A tryptophan on the target, with a lysine beside it, marked one end of the binding site. The rest of the site comprised arginine-bearing loops, a short stretch of strand and a helix face that mixed polar and nonpolar side chains. The target was a SLOG family protein from Afipia, possibly a single domain of it, and the binder was a 91-residue miniprotein that met it mainly with its strands. All structures and binding effects described here were computed, and none was measured in a laboratory.

Target sequence: MTTIIVCGGRWYGRVPLDCTPELRQAHAARAAKQAFFMRETLDHLRRDRGVRKVISGGAPGADTIAHQWAISKTIASVVMRAEWKKFGRAAEPIRNKRMLEEGKPDFVIAFFGGDGTADMIQQARFAGVEVIDYRERCP

Starting binder sequence: NVIKLFIMVGENKDGSWDVSLLYQEGKNVLQLAVEAKTLDKALKKALKVVKEYKKAVGGKEIELIDVVMEGDSEEEKKKVRKFVEEVKKVI

Computed backbone of the complex, before any changes:
């Protein structure tokens, strides 16, 4: 039975609405592939490692899909959002550290994302926590 | 079958507000982005999207499964609770 941190980009599996119908349709196709890949990957890890709790940053995109996936599987889901008003630019690194320290995950799984995802991976590795990095292999 | 709705509301680093509307129908997931400069505007825009989606799915049943929000003030929490009540009336 394992606890995992899931991270990834705010646009991973997410459809923008402020664009042309043609671009929205292309983004919907991209987002569907990303959501499917993420959910299939999590399903596989659940079977292989017995996931019992998911920790995420509560951001749009990957984090929202991770939360939904956990709820749909009757798995505990802990959401730790960045406190932008309180910590400004440091909010994301502080939240990522909190996820490791309070969450005590067995590993981190990362999907395509930006600086916040890179920071999560870097902190996990410094803490000696295993990282499964899909950033280069996911759609 | 029933479409499951998950809502996530939060403030972004730049002070703007985000509402993610995630709809699940079986294995299919659709996550729609709603952003605005203020919480009031984001919630108003999100409610419009909820109404449009309900119409687009031909009146299929939608069940609100969970709402996750970050908010420190009682004023913000009150606004989100009111929004949730309005969503329940539409779905």
């Amino acid at each position: 039975m394992t606890t995992i941190i899931v991270c990834g980009g705010r646009w991973y599996g997410r459809v923008p609405l402020d664009c042309t119908p043609e671009l929205r349709q292309a983004h919907a196709a991209r987002a569907a592939k990303q959501a499917f890949f993420m959910r299939e990957t999590l399903d596989h890890l659940r079977r292989d490692r017995g996931v019992r709790k998911v920790i995420s940053g509560g951001a749009p995109g990957a984090d929202t899909i991770a939360h939904q996936w956990a709820i749909s599987k009757t798995i505990a889901s802990v959401v730790m959002r960045a406190e932008w008003k309180k910590f400004g630019r440091a909010a994301e690194p502080i939240r990522n550290k909190r996820m490791l320290e309070e969450g005590k995950p067995d590993f981190v799984i990362a999907f395509f994302g930006g600086d916040g995802t890179a920071d999560m991976i870097q902190q996990a590795r410094f803490a000696g926590v295993e990282v499964i990095d899909y950033r280069e292999r996911c759609p | 079958n029933v479409i499951k709705l998950f809502i996530m509301v939060g403030e972004n680093k730049d002070g703007s507000w985000d509402v993610s509307l995630l709809y699940q129908e079986g294995k299919n997931v659709l996550q729609l982005a709603v952003e605005a400069k203020t919480l009031d505007k984001a919630l108003k825009k999100a409610l419009k999207v909820v109404k449009e989606y309900k119409k687009a799915v031909g009146g299929k049943e939608i069940e609100l499964i969970d709402v996750v929000m970050e908010g420190d003030s009682e004023e913000e929490k009150k606004k989100v609770r009111k929004f949730v009540e309005e969503v329940k009336k539409v779905i």

Each trial applied one or more swaps to the best design so far and was judged against it. Swapped residues always belonged to the binder.

Trial 1 combined Phe6Gln, Met8His, Gln24Arg and Glu76Arg. Phe6 had rested on target Gln68 and Ile71, and Met8 on target Gly58 and Thr64. Gln24 had hydrogen-bonded to target Gln68, and Glu76 had formed a salt bridge with target Lys85. The set was predicted to impair binding severely. His8 gained a hydrogen bond to the Gly58 backbone, but Gln6 lost Ile71, and the new arginines lay near target Arg39 and Lys85, respectively. Replacing polar partnerships with charge repulsion was a plausible cause, although no swap was isolated.

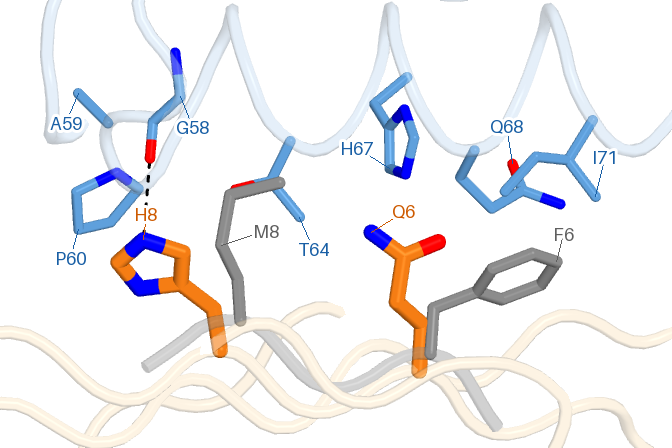
Met8His and Phe6Gln near target Gly58, Thr64, Gln68 and Ile71, with old side chains in gray, new ones in orange and target residues in blue. In every panel, a dashed line is a polar contact in that particular model; the text goes by what most predictions agree on, which may be fewer bonds.

Trial 2 introduced Glu11Ser, Leu22Ile, Leu32Met and Ile65Leu. Glu11 had paired with target Lys85 and bonded through its backbone to Trp84. Leu22 had covered target Thr64, Ile65 and Gln68, Leu32 had met target Val15 and Leu17, and the binder's Ile65 had grazed target Ile71. Together the swaps were predicted to be harmful. Ile22 kept its partners, Ser11 traded its own for a backbone bond to target Arg81, Met32 lost Val15, and Leu65 drifted out of contact. Binder Ala33 also lost its backbone bond to Val15, so loosening along the third strand may have contributed.

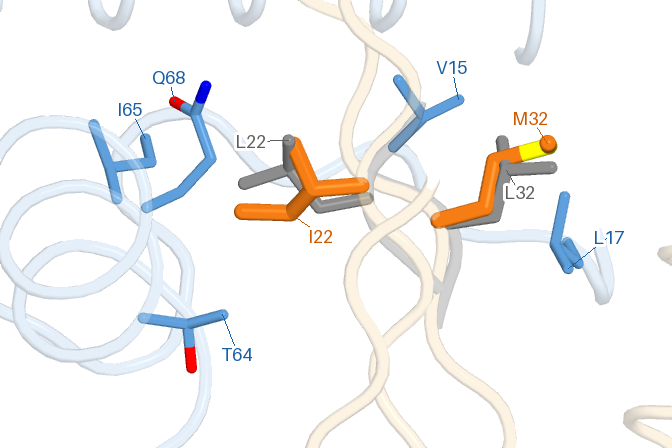
Leu22Ile and Leu32Met with target Val15, Leu17, Thr64, Ile65 and Gln68.

Trial 3 tested Asp40Glu at a first-helix position that had no lasting contact with the target. It was predicted to be harmless. Glu40 also stayed clear of the interface, presumably leaving the extra methylene nothing to affect.

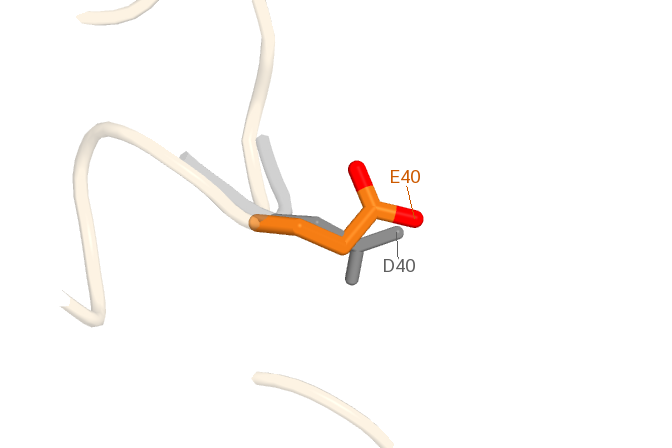
Asp40Glu, with no target residue near enough to be drawn.

In trial 4, Met8Asp replaced the first-strand side chain that lay against target Gly58 and Thr64. Predicted binding was essentially unchanged. Asp8 only brushed that area, and binder Glu35 lost its salt bridge to target Arg14. Methionine's packing apparently added little, but the swap brought no gain and was not kept.

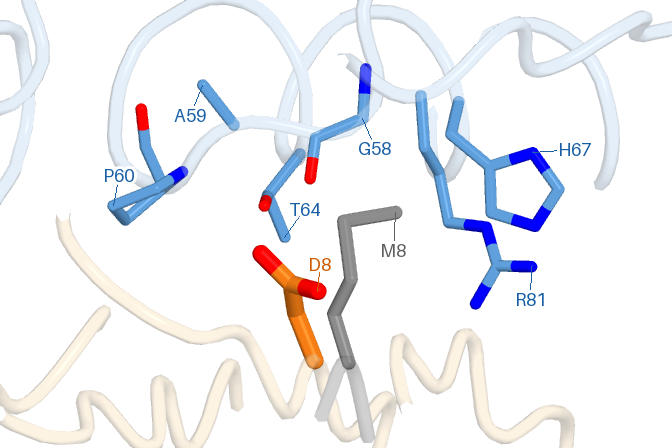
Met8Asp beside target Gly58, Ala59, Pro60 and Thr64.

Trial 5 made Val68Gln in the fifth strand, where valine leaned on target His67. The swap was predicted to be harmless. Gln68 of the binder maintained that contact, suggesting that the spot accepted a polar side chain as readily as a small nonpolar one.

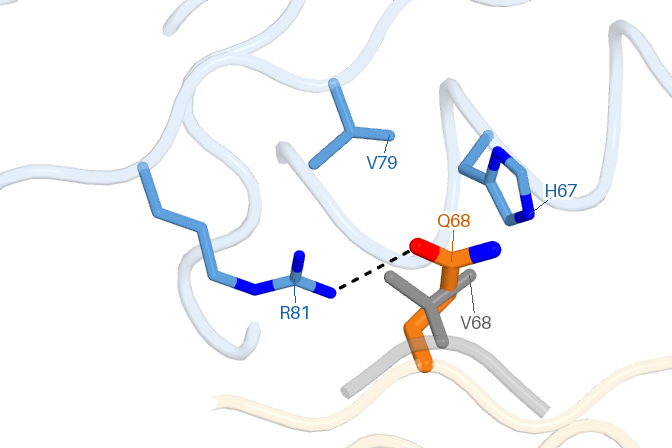
Val68Gln near target His67, Val79 and Arg81.

Trial 6 lengthened the hydrogen-bond partner of target His67 through Asp66Glu. No appreciable effect on binding was predicted. Glu66 retained the bond and also lay against the histidine, so either acid seemed able to present a suitable carboxylate.

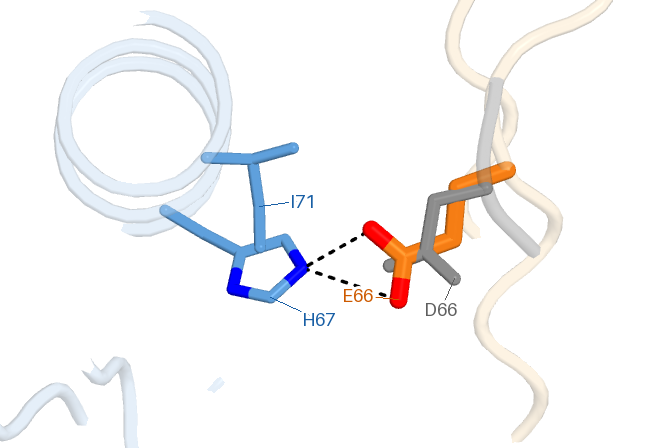
Asp66Glu with target His67 and Ile71.

Trial 7 brought together Glu11Arg, Val29Gly, Gln31Ile and Glu35Tyr. Glu11 had paired with target Lys85, Glu35 with target Arg10 and Arg14, and Val29 had sat against target Ala35 and Arg39. Gln31 had hydrogen-bonded to the backbones of target Gly13, Gly61 and Val15. The combination was predicted to be very harmful. The binder could no longer be placed reliably, so its new contacts were unknown. Isoleucine cannot reproduce glutamine's side-chain hydrogen bonds, and glycine tends to destabilize strands; either could have mattered, as could the loss of the acids.

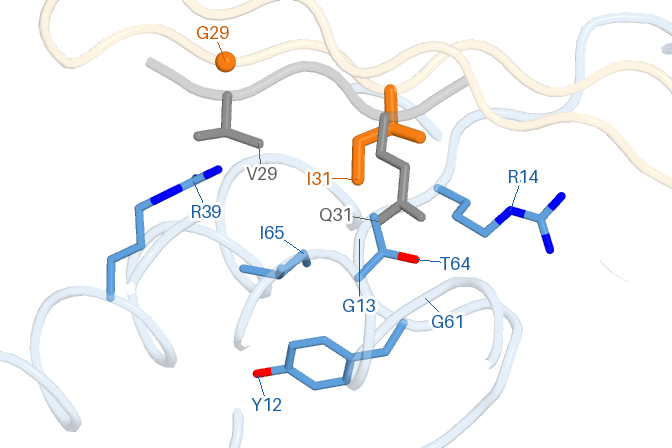
Gln31Ile and Val29Gly near target Gly13, Arg14, Arg39, Gly61 and Thr64.

Trial 8 comprised Val19Arg, Leu22Phe, Gln24Arg and Leu32Ile. Val19 had skimmed target Arg14, Leu22 and Gln24 had engaged the target helix around Gln68, and Leu32 had touched target Val15 and Leu17. These swaps were predicted to impair binding greatly, and the modelled arrangement was too uncertain to interpret. Adding arginines near an arginine-rich surface was one possible cause. Gln24Arg had now appeared in two heavily penalized sets, though never alone.

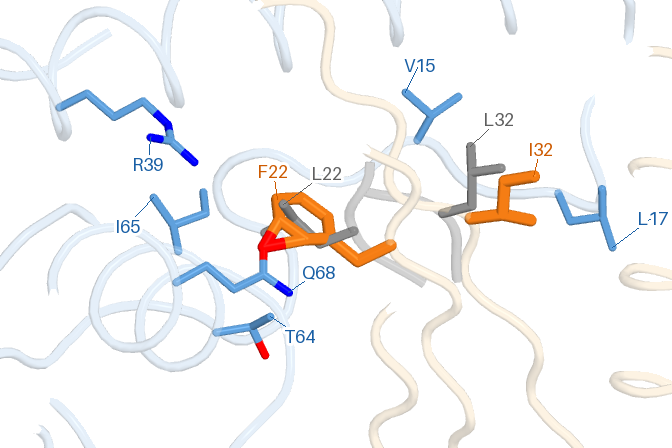
Leu22Phe and Leu32Ile with target Val15, Leu17, Thr64, Ile65 and Gln68.

In trial 9, Leu32Asn put a polar amide in place of the third-strand leucine that contacted target Val15 and Leu17. It was predicted to improve binding, and this variant became the best design so far. Asn32 stayed against Leu17 and hydrogen-bonded to the Val15 backbone. Binder Ser20 shifted from target Arg14 to Pro60 and Thr64, while binder Asp18 lost its bridge to Arg14 and Gln31 its bond to target Gly13. The benefit may have come from the new backbone bond or from this wider resettling.

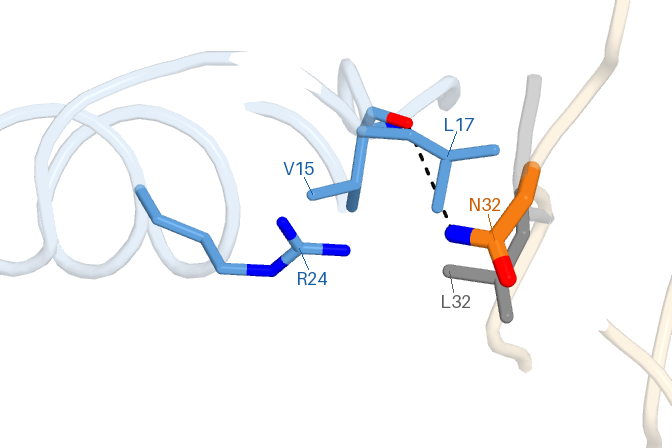
Leu32Asn beside target Val15, Leu17 and Arg24.

Trial 10 applied Lys13Arg, Ser20Val, Asn32Leu and Asp72Leu. Lys13 had lain on target Trp84, Ser20 had touched target Pro60 and hydrogen-bonded to Thr64, and Asn32 had bonded to target Val15. Asp72 had been out of contact. The set was predicted to be helpful and was carried forward, although it undid the preceding swap. Arg13 spanned target Trp84 and Arg89 despite the latter's like charge, and Val20 fitted against Pro60 and Thr64. Leu32 resumed its original packing, Leu72 stayed off the target, and binder Gln31 recovered its bond to Gly13. Valine suits both a strand and a proline neighbor, and arginine can stack on aromatic rings, but the credit could not be divided.

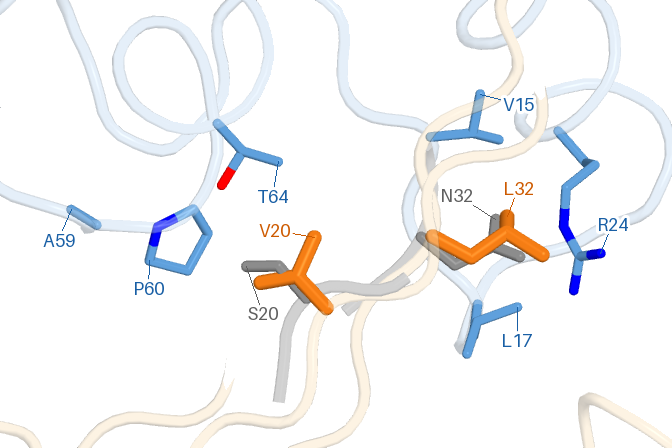
Ser20Val and Asn32Leu with target Val15, Leu17, Pro60 and Thr64.

Trial 11 consisted of Val9Ile, Arg13Ile, Leu30Gln and Ala33Gly. Val9 had been at the fringe of target Arg81, and Arg13 had covered target Trp84 and Arg89. Leu30 had met target Val15, and Ala33 target Arg14. Binding was predicted to be impaired. Ile9 and Ile13 kept much the same neighbors, whereas Gln30 left the target and Gly33 made only glancing contact. Thinner packing and greater flexibility in the third strand offered a likely explanation.

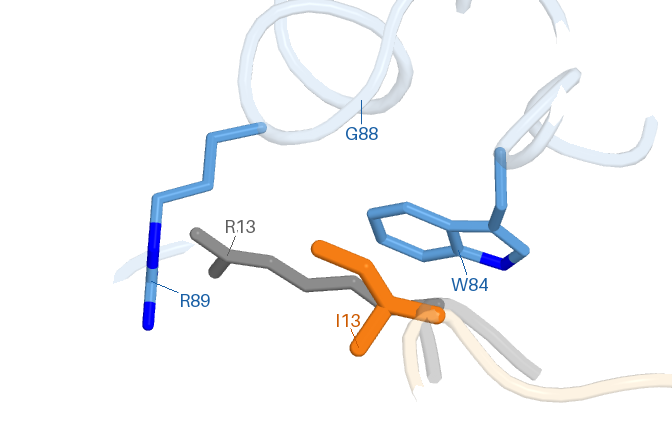
Arg13Ile near target Trp84, Gly88 and Arg89.

Trial 12 joined Met8Lys, Val34Ala, Asp66Phe and Glu70Gln. Met8 had contacted target Gly58, Thr64 and His67, and Val34 had grazed target Leu17. Asp66 had hydrogen-bonded to His67, and Glu70 had rested on target Val79 and Arg81. The predicted effect was harmful. Lys8 and Gln70 bonded to the backbones of Gly58 and Val79, respectively, and Ala34 remained marginal. Phe66 gave up the His67 bond to lie on target Ile71. That loss may have hurt, as may placing a lysine near Arg81 while removing a neighboring acid.

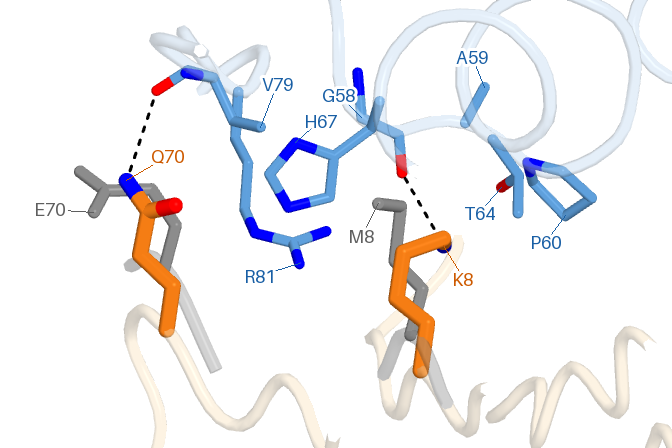
Met8Lys and Glu70Gln with target Gly58, Thr64, His67, Val79 and Arg81.

Trial 13 examined Asn12Asp, where the first-strand asparagine hydrogen-bonded to target Arg10. The swap was predicted to be harmless. Asp12 turned the contact into a salt bridge without evident gain, perhaps because the cost of shedding water offset the added attraction.

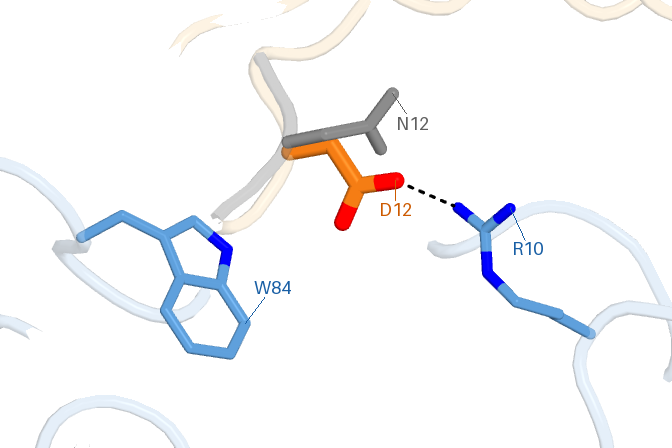
Asn12Asp beside target Arg10 and Trp84.

Trial 14 isolated Val9Ile, at a position that only just reached target Arg81. Predicted binding stayed about level. Ile9 was equally peripheral, which suggested that the penalty in trial 11 had involved the other swaps.

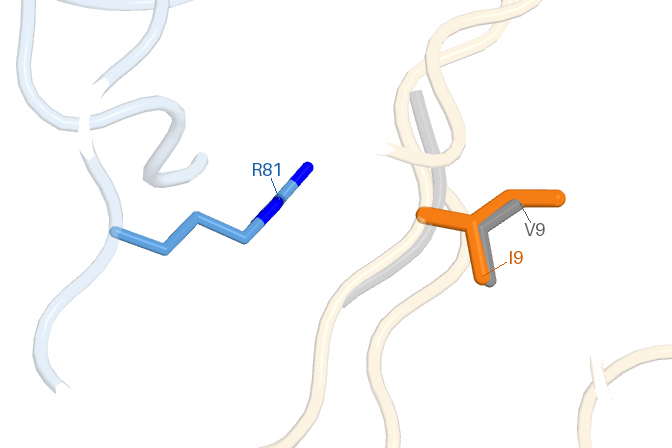
Val9Ile next to target Arg81.

In trial 15, Gly10Ala added a methyl group to another residue on the margin of target Arg81. This was predicted to make little difference. Ala10 brushed target Gly58 and Arg81, and binder Val9 gained a backbone bond to Arg81. There appeared to be room here, but little to gain from a methyl.

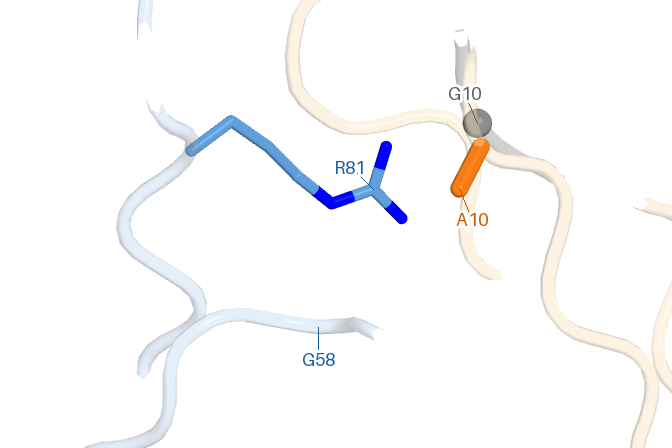
Gly10Ala with target Gly58 and Arg81.

Trial 16 shortened first-strand side chains through Phe6Leu, Met8Val, Val9Ala and Glu11Asp. Phe6 had lain on target Gln68 and Ile71, Met8 on target Gly58, Thr64 and His67, and Val9 near target Arg81. Glu11 had bridged to target Lys85. The set was predicted to be harmless. Leu6 met His67 and Gln68, Val8 and Ala9 largely withdrew, and Asp11 exchanged the bridge for a backbone bond to Arg81. This strand seemed tolerant of smaller side chains.

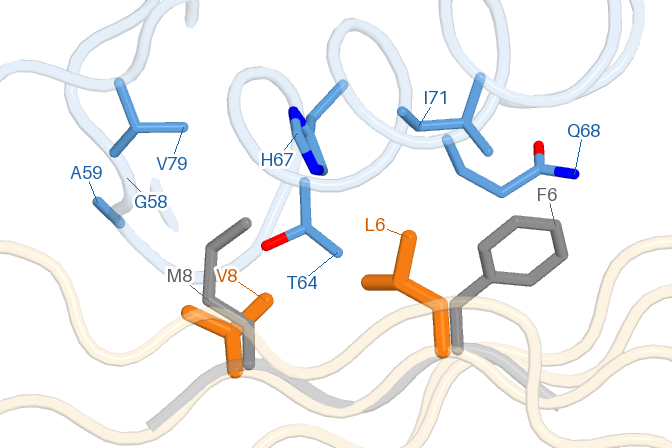
Met8Val and Phe6Leu near target Gly58, Thr64, His67, Gln68 and Ile71.

Trial 17 tested Leu22Phe alone, at the second-strand position facing target Thr64, Ile65 and Gln68. It was predicted neither to improve nor to impair binding. The ring kept the same partners, although binder Val29 lost target Ala35 and Gln31 lost its bond to target Gly13. The patch apparently accepted a larger hydrophobe, making this swap an unlikely sole cause of the decline in trial 8.

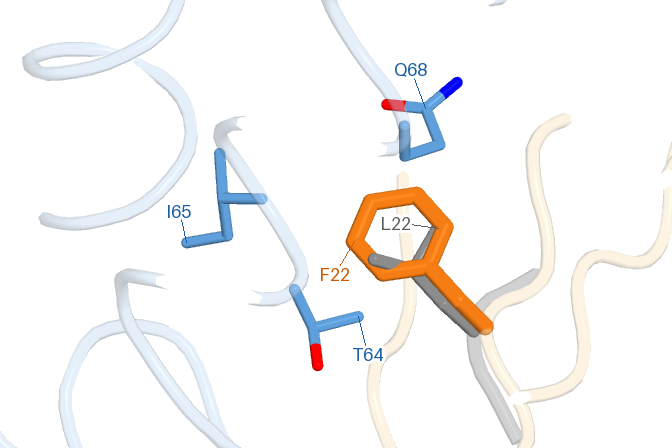
Leu22Phe against target Thr64, Ile65 and Gln68.

Trial 18 introduced Val49Leu in the first helix, where valine lightly touched target Leu17. The prediction was for essentially no change. Leu49 made fuller contact with Leu17, but the added packing was probably too peripheral to matter.

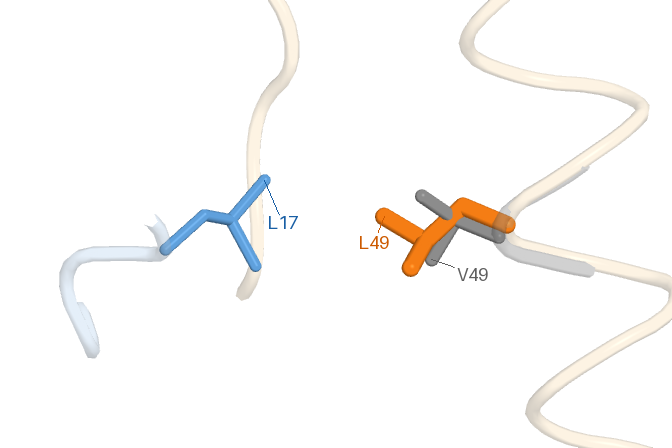
Val49Leu beside target Leu17.

Trial 19 combined Gly10Val, Glu11Lys, Arg13Gln and Leu30Lys. Gly10 had bordered target Arg81, Glu11 had paired with target Lys85, Arg13 had covered target Trp84 and Arg89, and Leu30 had met target Val15. Collectively the swaps were predicted to be harmless. Val10 reached target Pro60, Lys11 bonded through its backbone to Trp84, Gln13 stayed on Trp84, and Lys30 retained only a slight contact. The Lys85 salt bridge and the arginine at binder position 13 thus seemed dispensable, unless the new contacts compensated.

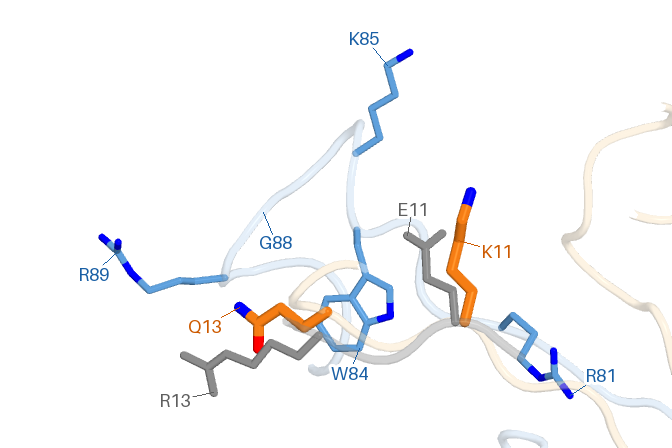
Arg13Gln and Glu11Lys near target Arg81, Trp84, Lys85 and Arg89.

The best design overall came from trial 10. It differed from the start by Lys13Arg, Ser20Val and Asp72Leu, and was predicted to bind far better, with a confidently modelled interface.

Final binder sequence: NVIKLFIMVGENRDGSWDVVLLYQEGKNVLQLAVEAKTLDKALKKALKVVKEYKKAVGGKEIELIDVVMEGLSEEEKKKVRKFVEEVKKVI

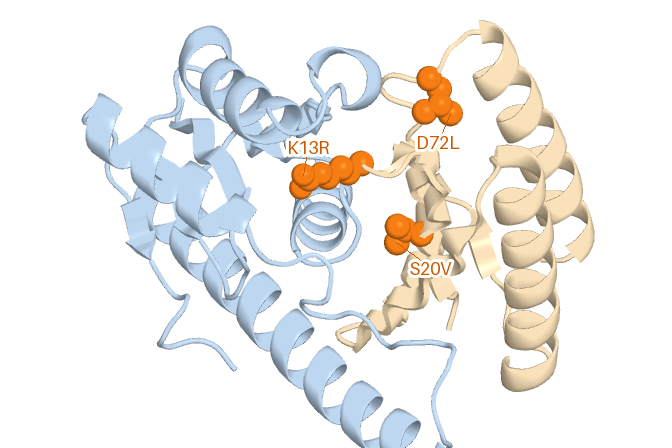
The final complex, with the target in pale blue, the binder in pale orange and side chains that differ from the start as orange spheres.

Overall, the predictions favored a binder whose second and third strands lay closely along the target. In the best design, binder Gln31 supplied an amide for the backbones of target Gly13 and Gly61 and paired its own backbone with Val15. Val29, Leu30, Leu32 and Ala33 provided nonpolar packing around it, although asparagine also served well at position 32. The target patch formed by Pro60, Thr64, Ile65 and Gln68 suited a small hydrophobe at binder position 20 and leucine or phenylalanine at 22, with neutral Gln24 as a hydrogen-bond partner.

Around that center, the predictions favored a long side chain at binder position 13 over target Trp84, an acid at 66 for target His67, and Asp18 with an amide or acid at 12 for target Arg10. Binder positions 8 to 11, 40, 49 and 68 tolerated several changes without predicted gain. They disfavored sets that put glycine in the third strand, removed the Gln31 amide or the acid at 66, or added positive charge near target Arg39 and Arg81, particularly Gln24Arg. Because every harmful trial involved several swaps, these cautions remained inferences about the individual residues.